The target was a bacterial cupin domain-containing protein, possibly a single domain of it: MRFVHHPAATVTGPLQPKGQRPGADSGDPQISSVAFDAPDDVRVGVWQCEPGGWPVRNRPDTETCYILSGRATITDAATGDRYEVVAGDVIVQPKGWSGRWDVTETVRKVYSIGVPAADG

The starting binder was a nanobody (VHH): QVQLQESGGGLVQPGGSLRLSCTASESILRFDNIGWYRQISGKERELVARIIIEENYNDYSDSVKGRFTITRDNTKNTVYLQMNSLKRGDTAVYYCNAERDRGYITTDIWGQGTQVTVSS

Co-folded model of the target and the binder:
């Protein structure tokens, strides 16, 4: 496995437009993103989304992300708990998790998605 | 060069089921999307189902919604297409397809195709 470095300019800089977040059920959330070069067992990138909302159903992987800017409400489906997410926050959406995102101010995040270890 | 290897095609009666597999030579986390297209004889190749990796979203054509299910196993670099309630109109060559982002260039990667025949 080789060390990889992505300077700050690549994190804060321009992203590729990707169109509406698929599966959106409110608003017209437009996605922009760039996937970084990374080892085979992880996907790392920068992602941005304009206001809107969508459900998350039974994640197949774990995502950790750092919120660079913006605001969203994340609702946990199992508990009904609501979390207001803002710049500076770290969130983890674990494998198996269900809930929803409701973006209220355009969110930009750095994310890492990993391949879960096999259960013993 | 990234390769996609399909398996699981065959002959089945109407109402039957088949499961297709597609194994990639590298981690599917590096793809923007991966899934299946099909070519019905005399028609253009059309989307069946795909996973949009960054969004963790399963995209289905209207003609297969509720009957086909796409899933993945990231640890095996494999996606599966479970095809239930098969109809004669599902007879086609099914191709695994992935789009891979390499900075400014997005390339399509295609498997060799596997024949699915629904006949009584």
């Amino acid at each position: 496995m080789r060390f990889v470095h992505h300077p700050a300019a690549t994190v804060t800089g321009p992203l590729q437009p990707k169109g509406q977040r698929p599966g959106a059920d409110s608003g017209d959330p437009q996605i922009s993103s760039v996937a970084f070069d990374a080892p085979d067992d992880v996907r790392v990138g920068v992602w941005q989304c304009e206001p809107g909302g969508w459900p998350v159903r039974n994640r197949p992987d774990t995502e950790t992300c750092y919120i660079l800017s913006g605001r969203a409400t994340i609702t946990d489906a199992a508990t009904g708990d609501r979390y207001e997410v803002v710049a500076g926050d770290v969130i983890v959406q674990p494998k198996g998790w269900s809930g929803r995102w409701d973006v209220t101010e355009t969110v930009r995040k750095v994310y890492s998605i990993g391949v879960p270890a096999a259960d013993g | 060069q990234v390769q996609l290897q399909e398996s699981g095609g065959g002959l089945v009666q109407p109402g039957g089921s088949l499961r297709l597999s597609c194994t990639a030579s590298e981690s599917i986390l590096r793809f923007d999307n991966i899934g299946w297209y099909r070519q019905i004889s005399g028609k253009e190749r059309e989307l069946v189902a795909r996973i949009i990796i960054e969004e963790n979203y399963n995209d289905y054509s209207d003609s297969v919604k509720g009957r086909f299910t796409i899933t993945r196993d990231n640890t095996k670099n494999t996606v599966y297409l479970q095809m239930n309630s098969l109809k004669r109109g599902d007879t086609a060559v099914y191709y695994c397809n992935a789009e891979r982002d390499r900075g400014y260039i997005t390339t399509d990667i295609w498997g060799q195709g596997t024949q699915v025949t629904v006949s009584s």

The site combined target strands bearing Lys18, Ser33, Arg43, Trp47 and Tyr111 with loops around Arg21, Asp40 and Pro60. The binder approached mainly through CDR1 and CDR2, with some help from CDR3 and the framework. Numbering is sequential along each chain rather than by an antibody scheme, and all mutations are in the binder. Every structure and binding effect here was computed, and none was measured.

## Mutant 1: p.Asn56Ala

The mutation p.Asn56Ala outperformed the starting design in silico and became the running best. In CDR2, both the old amide and the new methyl group rested against target Pro60, so a small nonpolar side chain apparently sufficed beside that ring. Elsewhere, binder Arg30 traded its salt bridge with target Asp40 for a hydrogen bond to the Val42 backbone. These contacts do not clearly explain the gain.

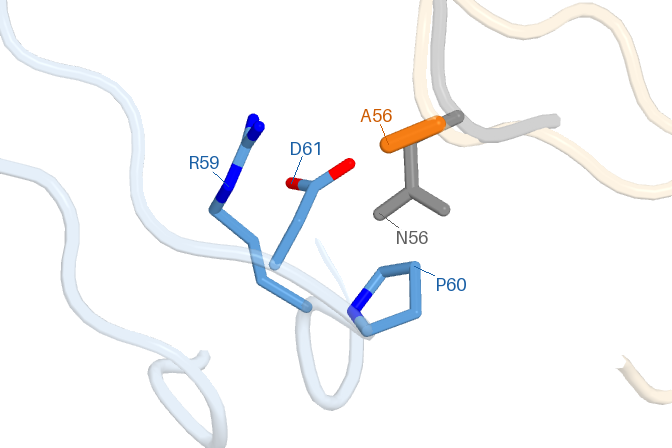
The p.Asn56Ala site near target Arg59, Pro60 and Asp61, with the old side chain gray, the new one orange and target residues blue. Each close-up shows one of several predicted models, with close polar atoms joined by dashes; the text goes by what most predictions agree on, which may be fewer bonds.

## Mutant 2: p.Arg30Tyr/p.Glu54Ile/p.Ala56Gly

Predicted affinity was far lower with p.Arg30Tyr/p.Glu54Ile/p.Ala56Gly. In CDR1, tyrosine lost the hydrogen bonds that Arg30 had made to the target backbone at Phe36, Ala38 and Val42. In CDR2, Ile54 still lay against target Trp47 and Tyr111, but could not reproduce glutamate's hydrogen bonds to Ser33 and Tyr111 or its salt bridge with Arg43. Gly56 only grazed target Pro60. Any of these losses could have contributed.

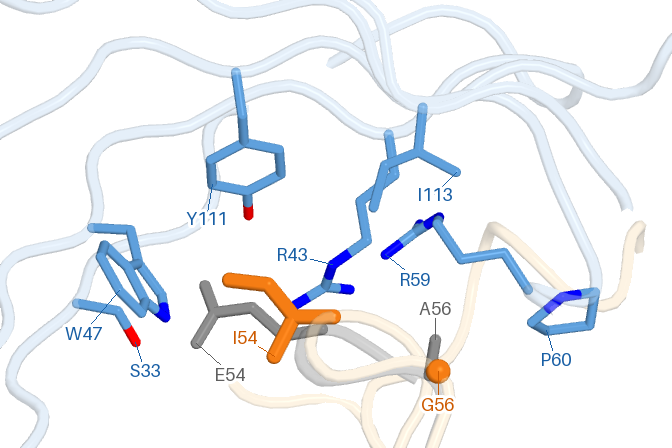
The p.Glu54Ile/p.Ala56Gly sites with target Ser33, Arg43, Trp47, Pro60 and Tyr111.

## Mutant 3: p.Glu55His/p.Arg102Lys/p.Thr106Ser

The combination p.Glu55His/p.Arg102Lys/p.Thr106Ser was expected to reduce affinity. Histidine kept the packing and hydrogen bonds of CDR2's Glu55 and also reached target Ile31, but the salt bridge with target Arg21 disappeared. Since the mutated CDR3 positions had little contact before or after, the missing negative charge was the likeliest cause.

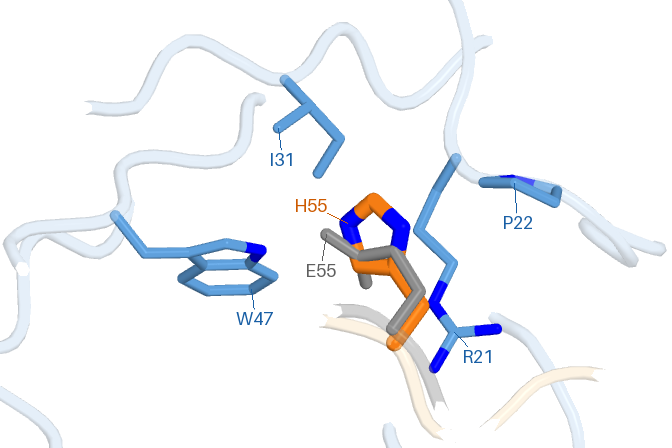
The p.Glu55His site with target Arg21, Pro22, Ile31 and Trp47.

## Mutant 4: p.Leu29Phe/p.Glu54Tyr/p.Glu55Tyr/p.Tyr57Asp

In silico, p.Leu29Phe/p.Glu54Tyr/p.Glu55Tyr/p.Tyr57Asp underperformed by a wide margin. The new CDR2 tyrosines packed against target Trp47 and its neighbours, and Tyr54 hydrogen-bonded to target Lys109, but the glutamates' polar bonds were gone. Asp57 took over the salt bridge to target Arg21 while abandoning Pro22 and Gly23. The pose shifted, and in CDR1 Phe29 met target Val115 and Pro116, whereas leucine had touched Val42. With so much moving, no single mutation could be blamed.

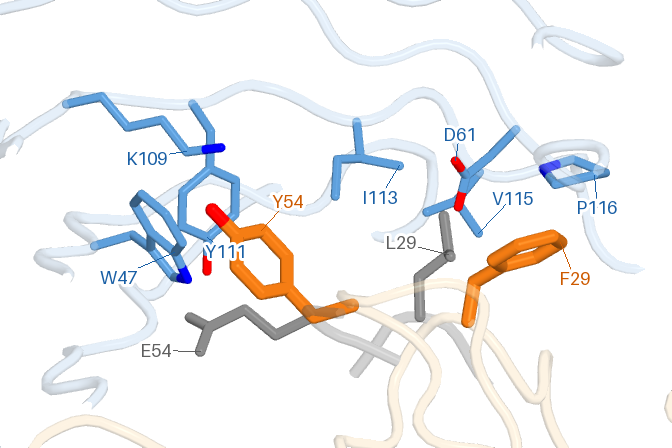
The p.Glu54Tyr/p.Leu29Phe sites with target Trp47, Lys109, Tyr111, Val115 and Pro116.

## Mutant 5: p.Ser27Ala/p.Leu29Lys/p.Glu54Asn

With p.Ser27Ala/p.Leu29Lys/p.Glu54Asn, the binder was much less likely to bind, by the model. Lacking a hydroxyl, Ala27 lost CDR1's hydrogen bond to the backbone of target Asp40. Lys29 bonded to the target backbone at Ala38, Pro39 and Val42, while binder Arg30 lost its bonds to Ala38 and Val42, suggesting competition for the same loop. Asn54 hydrogen-bonded to target Arg43 and Tyr111, but gave up the salt bridge and the contacts with Ser33 and Trp47.

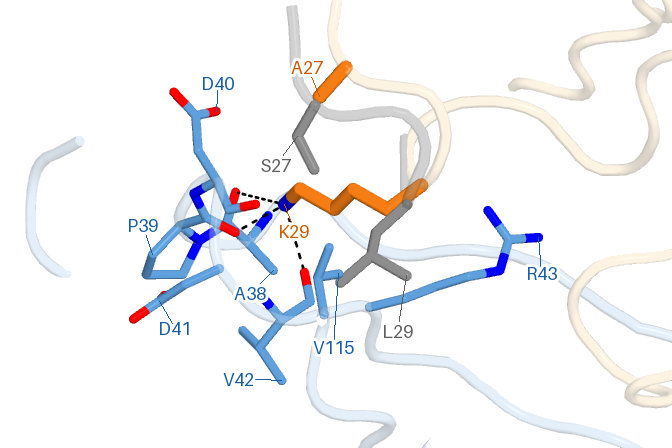
The p.Leu29Lys/p.Ser27Ala sites with target Ala38, Pro39, Asp40 and Val42.

## Mutant 6: p.Arg30His/p.Arg102Val/p.Tyr104Phe

The set p.Arg30His/p.Arg102Val/p.Tyr104Phe was predicted to be beneficial and became the running best. Like arginine, His30 hydrogen-bonded to the target backbone, now at Ala38, Asp40 and Val42. In CDR3, Phe104 settled against target Leu15, Gln16 and Val34, where tyrosine had found no lasting contact, while Val102 stayed clear of the target. Binder Ser27 also switched from target Asp40 to Asp41. Covering nonpolar surface with the phenyl ring plausibly helped, although that mutation was not tested alone.

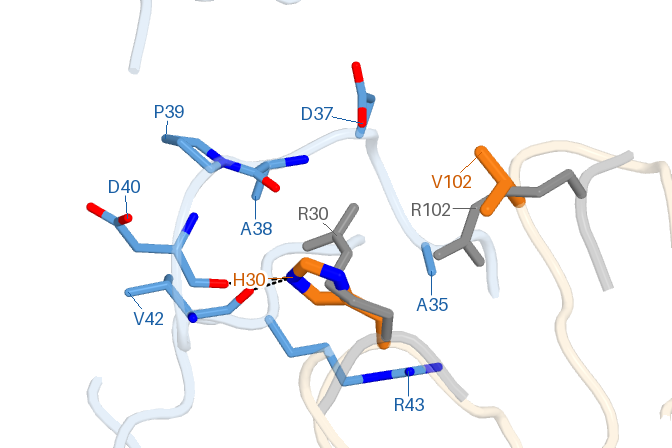
The p.Arg30His/p.Arg102Val sites with target Asp37, Ala38, Asp40 and Val42.

## Mutant 7: p.Leu29Glu/p.Glu55Asp/p.Tyr57Leu

The mutations p.Leu29Glu/p.Glu55Asp/p.Tyr57Leu were predicted to be strongly deleterious. The complex could not be modelled reliably, so only the old contacts offered clues. Leu29 had lain against target Asp41, Val42 and Ile113, probably a poor setting for a carboxylate. The shorter Asp55 may have struggled to reach target Arg21 and Trp47, and Leu57 lacked the ring that had covered target Pro22 and Gly23.

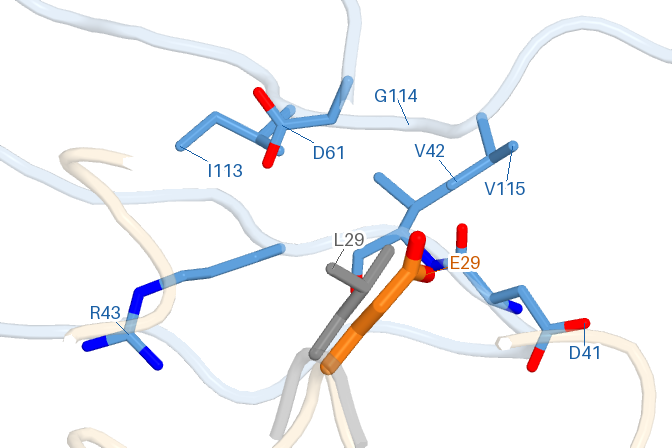
The p.Leu29Glu mutation laid onto the earlier design's pose, near target Asp41, Val42 and Ile113.

## Mutant 8: p.Leu29Ser/p.His30Met/p.Val102His/p.Phe104Val

Predicted affinity fell sharply with p.Leu29Ser/p.His30Met/p.Val102His/p.Phe104Val. Ser29 only brushed the target surface that leucine had covered, and Met30 lost histidine's hydrogen bonds to the target backbone. Val104 no longer reached target Leu15, Gln16 or Val34, and position 102 remained out of contact. The pose shifted, probably because CDR1 and CDR3 loosened together.

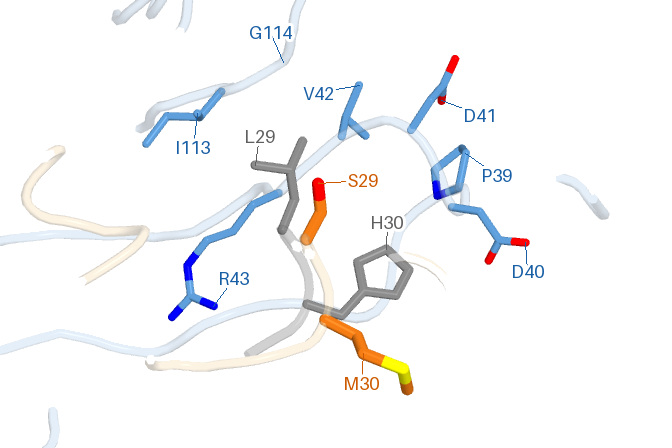
The p.Leu29Ser/p.His30Met sites with target Asp40, Asp41, Val42 and Arg43.

## Mutant 9: p.His30Arg/p.Asp32Glu/p.Asp101Glu/p.Thr106Ser

Together, p.His30Arg/p.Asp32Glu/p.Asp101Glu/p.Thr106Ser were predicted to be neutral, leaving the running best in place. Arg30 retained only the bond to the target's Ala38 backbone. Both longer acids kept their salt bridges with target Lys18, with Glu32 also reaching Arg43 and Glu101 hydrogen-bonding to Gln16. Ser106 lost a faint contact with target Gln16. The charges were conserved, which may explain the tolerance.

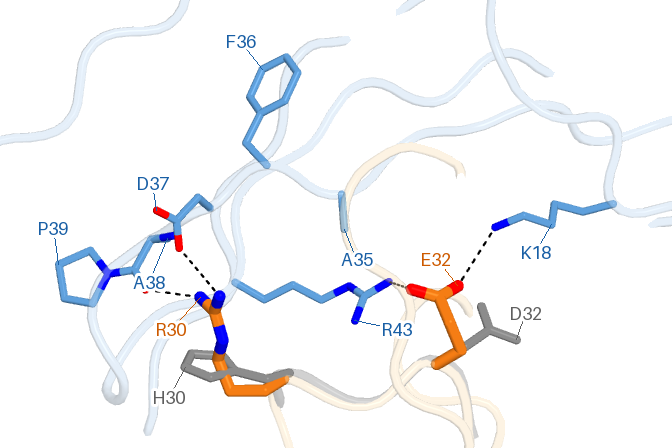
The p.His30Arg/p.Asp32Glu sites with target Lys18, Ala38 and Arg43.

## Mutant 10: p.Asp32Glu

On its own, p.Asp32Glu left predicted affinity about the same and was not adopted. The longer CDR1 side chain kept the salt bridge to target Lys18 and added one to Arg43. An extra ion pair need not help, perhaps because charged groups give up water to form it.

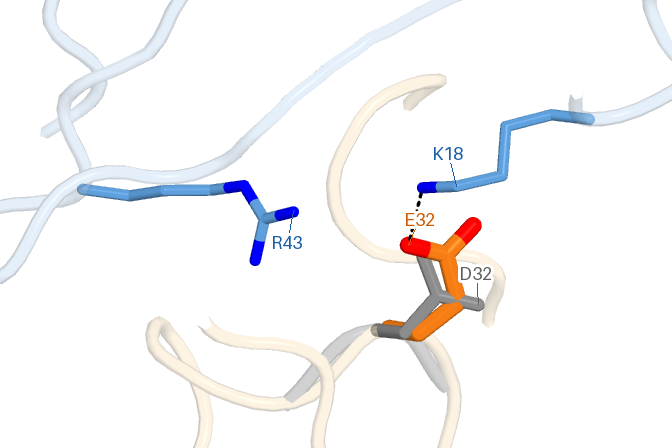
The p.Asp32Glu site with target Lys18 and Arg43.

## Mutant 11: p.Leu29Ile/p.Asp101Asn/p.Phe104Ile

The mutant p.Leu29Ile/p.Asp101Asn/p.Phe104Ile underperformed the running best in silico. Ile29 stayed on target Val42 but exchanged Asp41 and Ile113 for Arg43 and Val115. Uncharged Asn101 lost the salt bridge to target Lys18, as did the unchanged binder Asp32. Ile104 missed the target patch that phenylalanine had covered, suggesting that hydrophobicity alone was insufficient there.

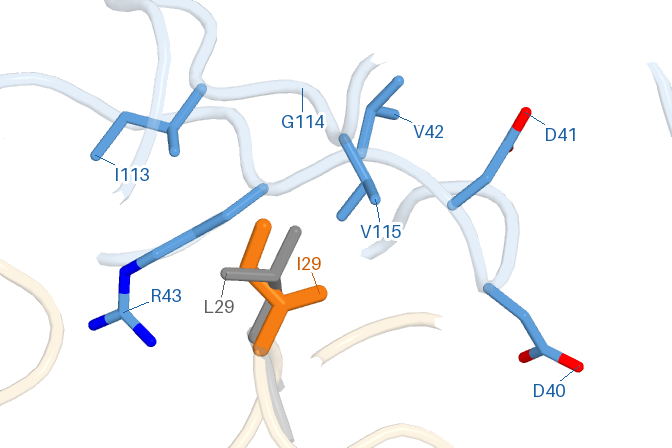
The p.Leu29Ile site with target Val42, Arg43, Ile113 and Val115.

## Mutant 12: p.Ser27Thr/p.Leu29Met/p.Ala56Leu/p.Tyr57Asp

The combination p.Ser27Thr/p.Leu29Met/p.Ala56Leu/p.Tyr57Asp was expected to reduce affinity greatly. Thr27 preserved the hydrogen bond to target Asp41, Met29 traded target Val42 for Arg43, and Leu56 touched target Arg59 as well as Pro60. Asp57 paired with target Arg21 and stayed on Pro22 but lost Gly23. Removing the aromatic ring may have mattered, yet the contacts do not account for so large a drop.

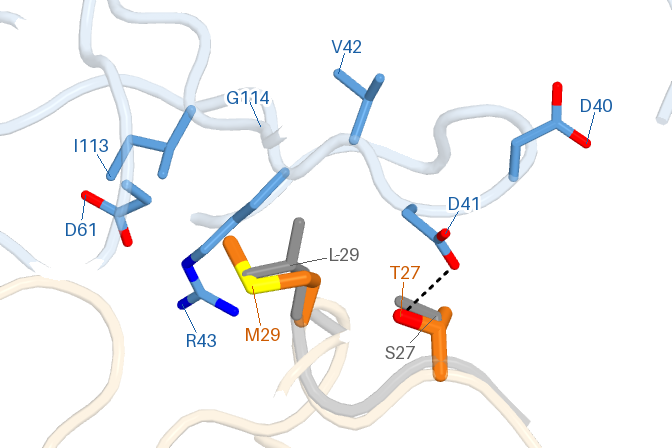
The p.Leu29Met/p.Ser27Thr sites with target Asp40, Asp41, Arg43 and Ile113.

## Mutant 13: p.Ser27Asp/p.Ala56Phe/p.Tyr57Trp/p.Gly103Val

By the model, p.Ser27Asp/p.Ala56Phe/p.Tyr57Trp/p.Gly103Val made binding less likely. Asp27 lost the hydrogen bond to target Asp41 and put a negative charge near an acidic loop. Phe56 spread across target Val56, Arg59 and Pro60, and Trp57 still covered target Pro22 and Gly23, but binder Ile52 lost its contact with Pro22. Val103 merely skimmed target Val34 and Ala35. Charge repulsion and crowding in CDR2 were both possible causes.

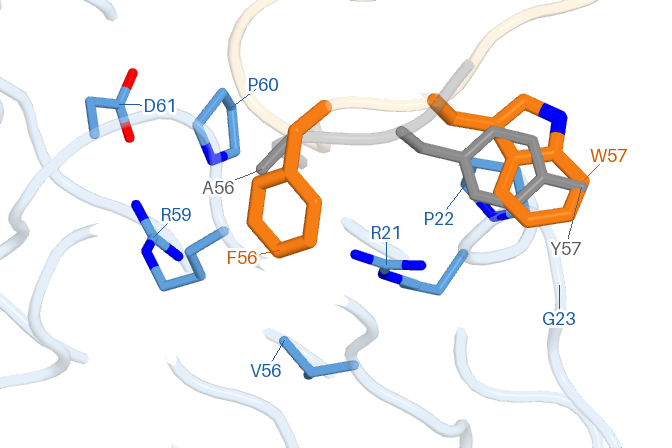
The p.Ala56Phe/p.Tyr57Trp sites with target Pro22, Gly23, Val56, Arg59 and Pro60.

## Mutant 14: p.Glu99Lys

The charge reversal p.Glu99Lys was predicted to be neutral, and the running best stood. Neither side chain made lasting contact with the target from this CDR3 position, which probably explains the indifference.

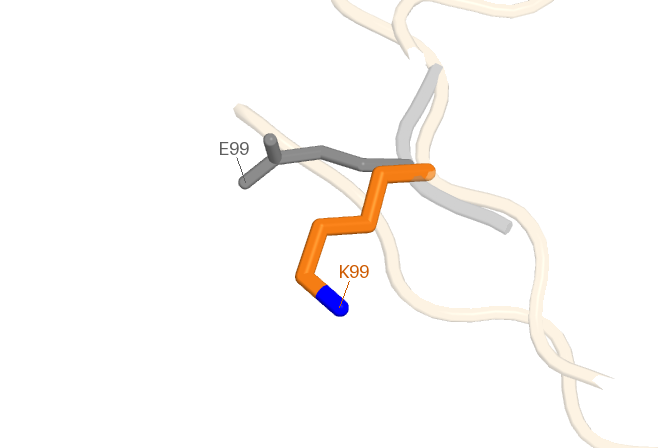
The p.Glu99Lys site, with no target residue close enough to be drawn.

## Mutant 15: p.Phe31Trp/p.Glu54Met/p.Asp101Tyr

For p.Phe31Trp/p.Glu54Met/p.Asp101Tyr, predicted affinity was much lower. In CDR1, Trp31 kept the main-chain hydrogen bond to target Arg43. Met54 packed against target Trp47, Tyr111 and Ile113, but lost the hydrogen bonds to Ser33 and Tyr111. Tyr101 leaned on target Gln16 instead of pairing with Lys18. Nonpolar contact again seemed a poor substitute for a well-placed carboxylate.

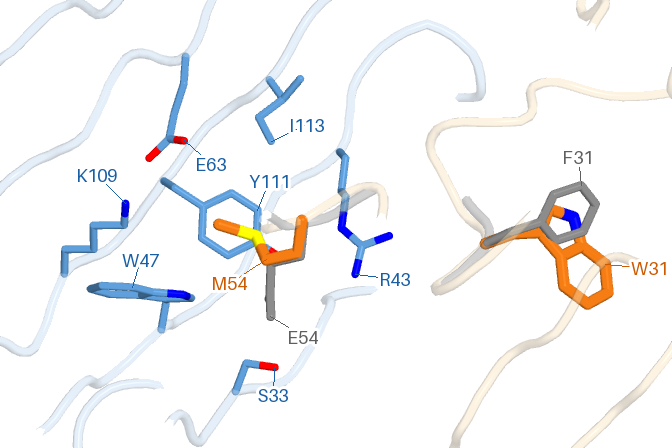
The p.Glu54Met/p.Phe31Trp sites with target Ser33, Arg43, Trp47 and Tyr111.

## Mutant 16: p.Leu29Phe/p.Asp32Glu/p.Glu99Lys/p.Ile105Lys

The set p.Leu29Phe/p.Asp32Glu/p.Glu99Lys/p.Ile105Lys was expected to enhance affinity and was carried forward. Phe29 kept leucine's contacts with target Asp41, Val42 and Ile113 and extended to Arg43, Asp61, Gly114 and Val115. Glu32 still paired with target Lys18, while binder Asp101 moved from Lys18 to Arg43. Neither new lysine engaged the target.

Because p.Asp32Glu and p.Glu99Lys had each been neutral alone, fuller packing by Phe29 was the likeliest explanation, though p.Ile105Lys was never separated from it. The same phenylalanine had appeared in mutant 4, where CDR2 was heavily altered and the pose moved, so its value probably depended on the rest of the interface.

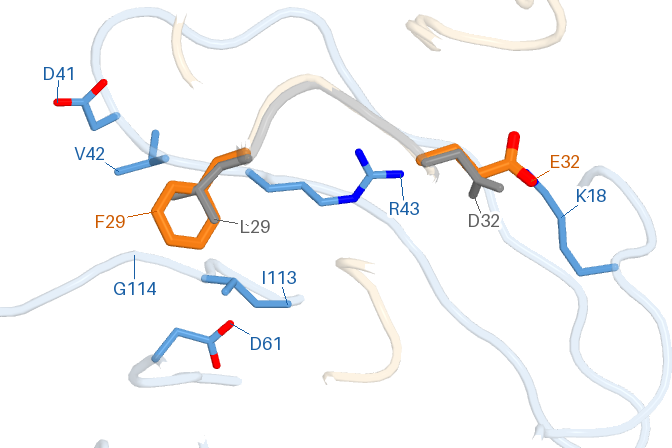
The p.Leu29Phe/p.Asp32Glu sites with target Lys18, Val42, Arg43, Ile113 and Gly114.

Mutant 16 was the best design overall, with a confidently modelled interface and far higher predicted affinity than the start. It carried p.Leu29Phe/p.Arg30His/p.Asp32Glu/p.Asn56Ala/p.Glu99Lys/p.Arg102Val/p.Tyr104Phe/p.Ile105Lys.

Its sequence was: QVQLQESGGGLVQPGGSLRLSCTASESIFHFENIGWYRQISGKERELVARIIIEEAYNDYSDSVKGRFTITRDNTKNTVYLQMNSLKRGDTAVYYCNAKRDVGFKTTDIWGQGTQVTVSS

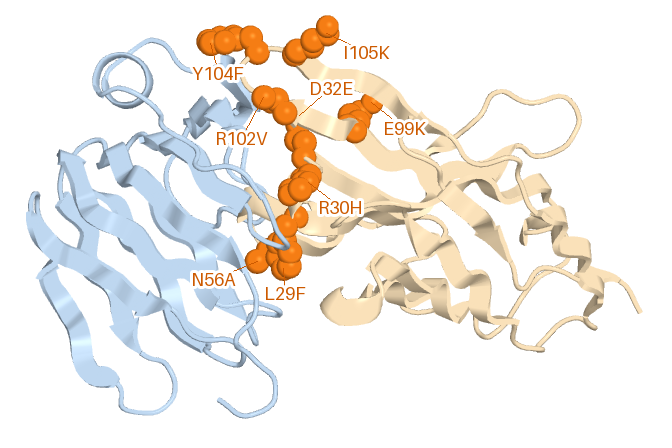
The final complex, with the target pale blue, the binder pale orange and the side chains that differ from the start as orange spheres.

In CDR1, the predictions favored a small hydroxyl side chain at 27 and a hydrogen-bond donor, histidine or arginine, at 30, both facing the target loop from Ala38 to Val42. They also favored phenylalanine at 29, against target Val42 and Ile113, and either acid at 32, beside target Lys18.

In CDR2, they favored glutamate at 54 for target Ser33 and Tyr111, glutamate at 55 for target Arg21 and Trp47, alanine at 56 against target Pro60, and tyrosine at 57 over target Pro22. In CDR3, they favored an acid at 101 near target Lys18 and Arg43, and phenylalanine at 104 on target Leu15 and Val34.

The changes to avoid, as far as these mostly combined mutations could show, were replacing either CDR2 glutamate, placing a charged or small polar residue at 29, putting an acid at 27, and removing the ring at 57 or 104.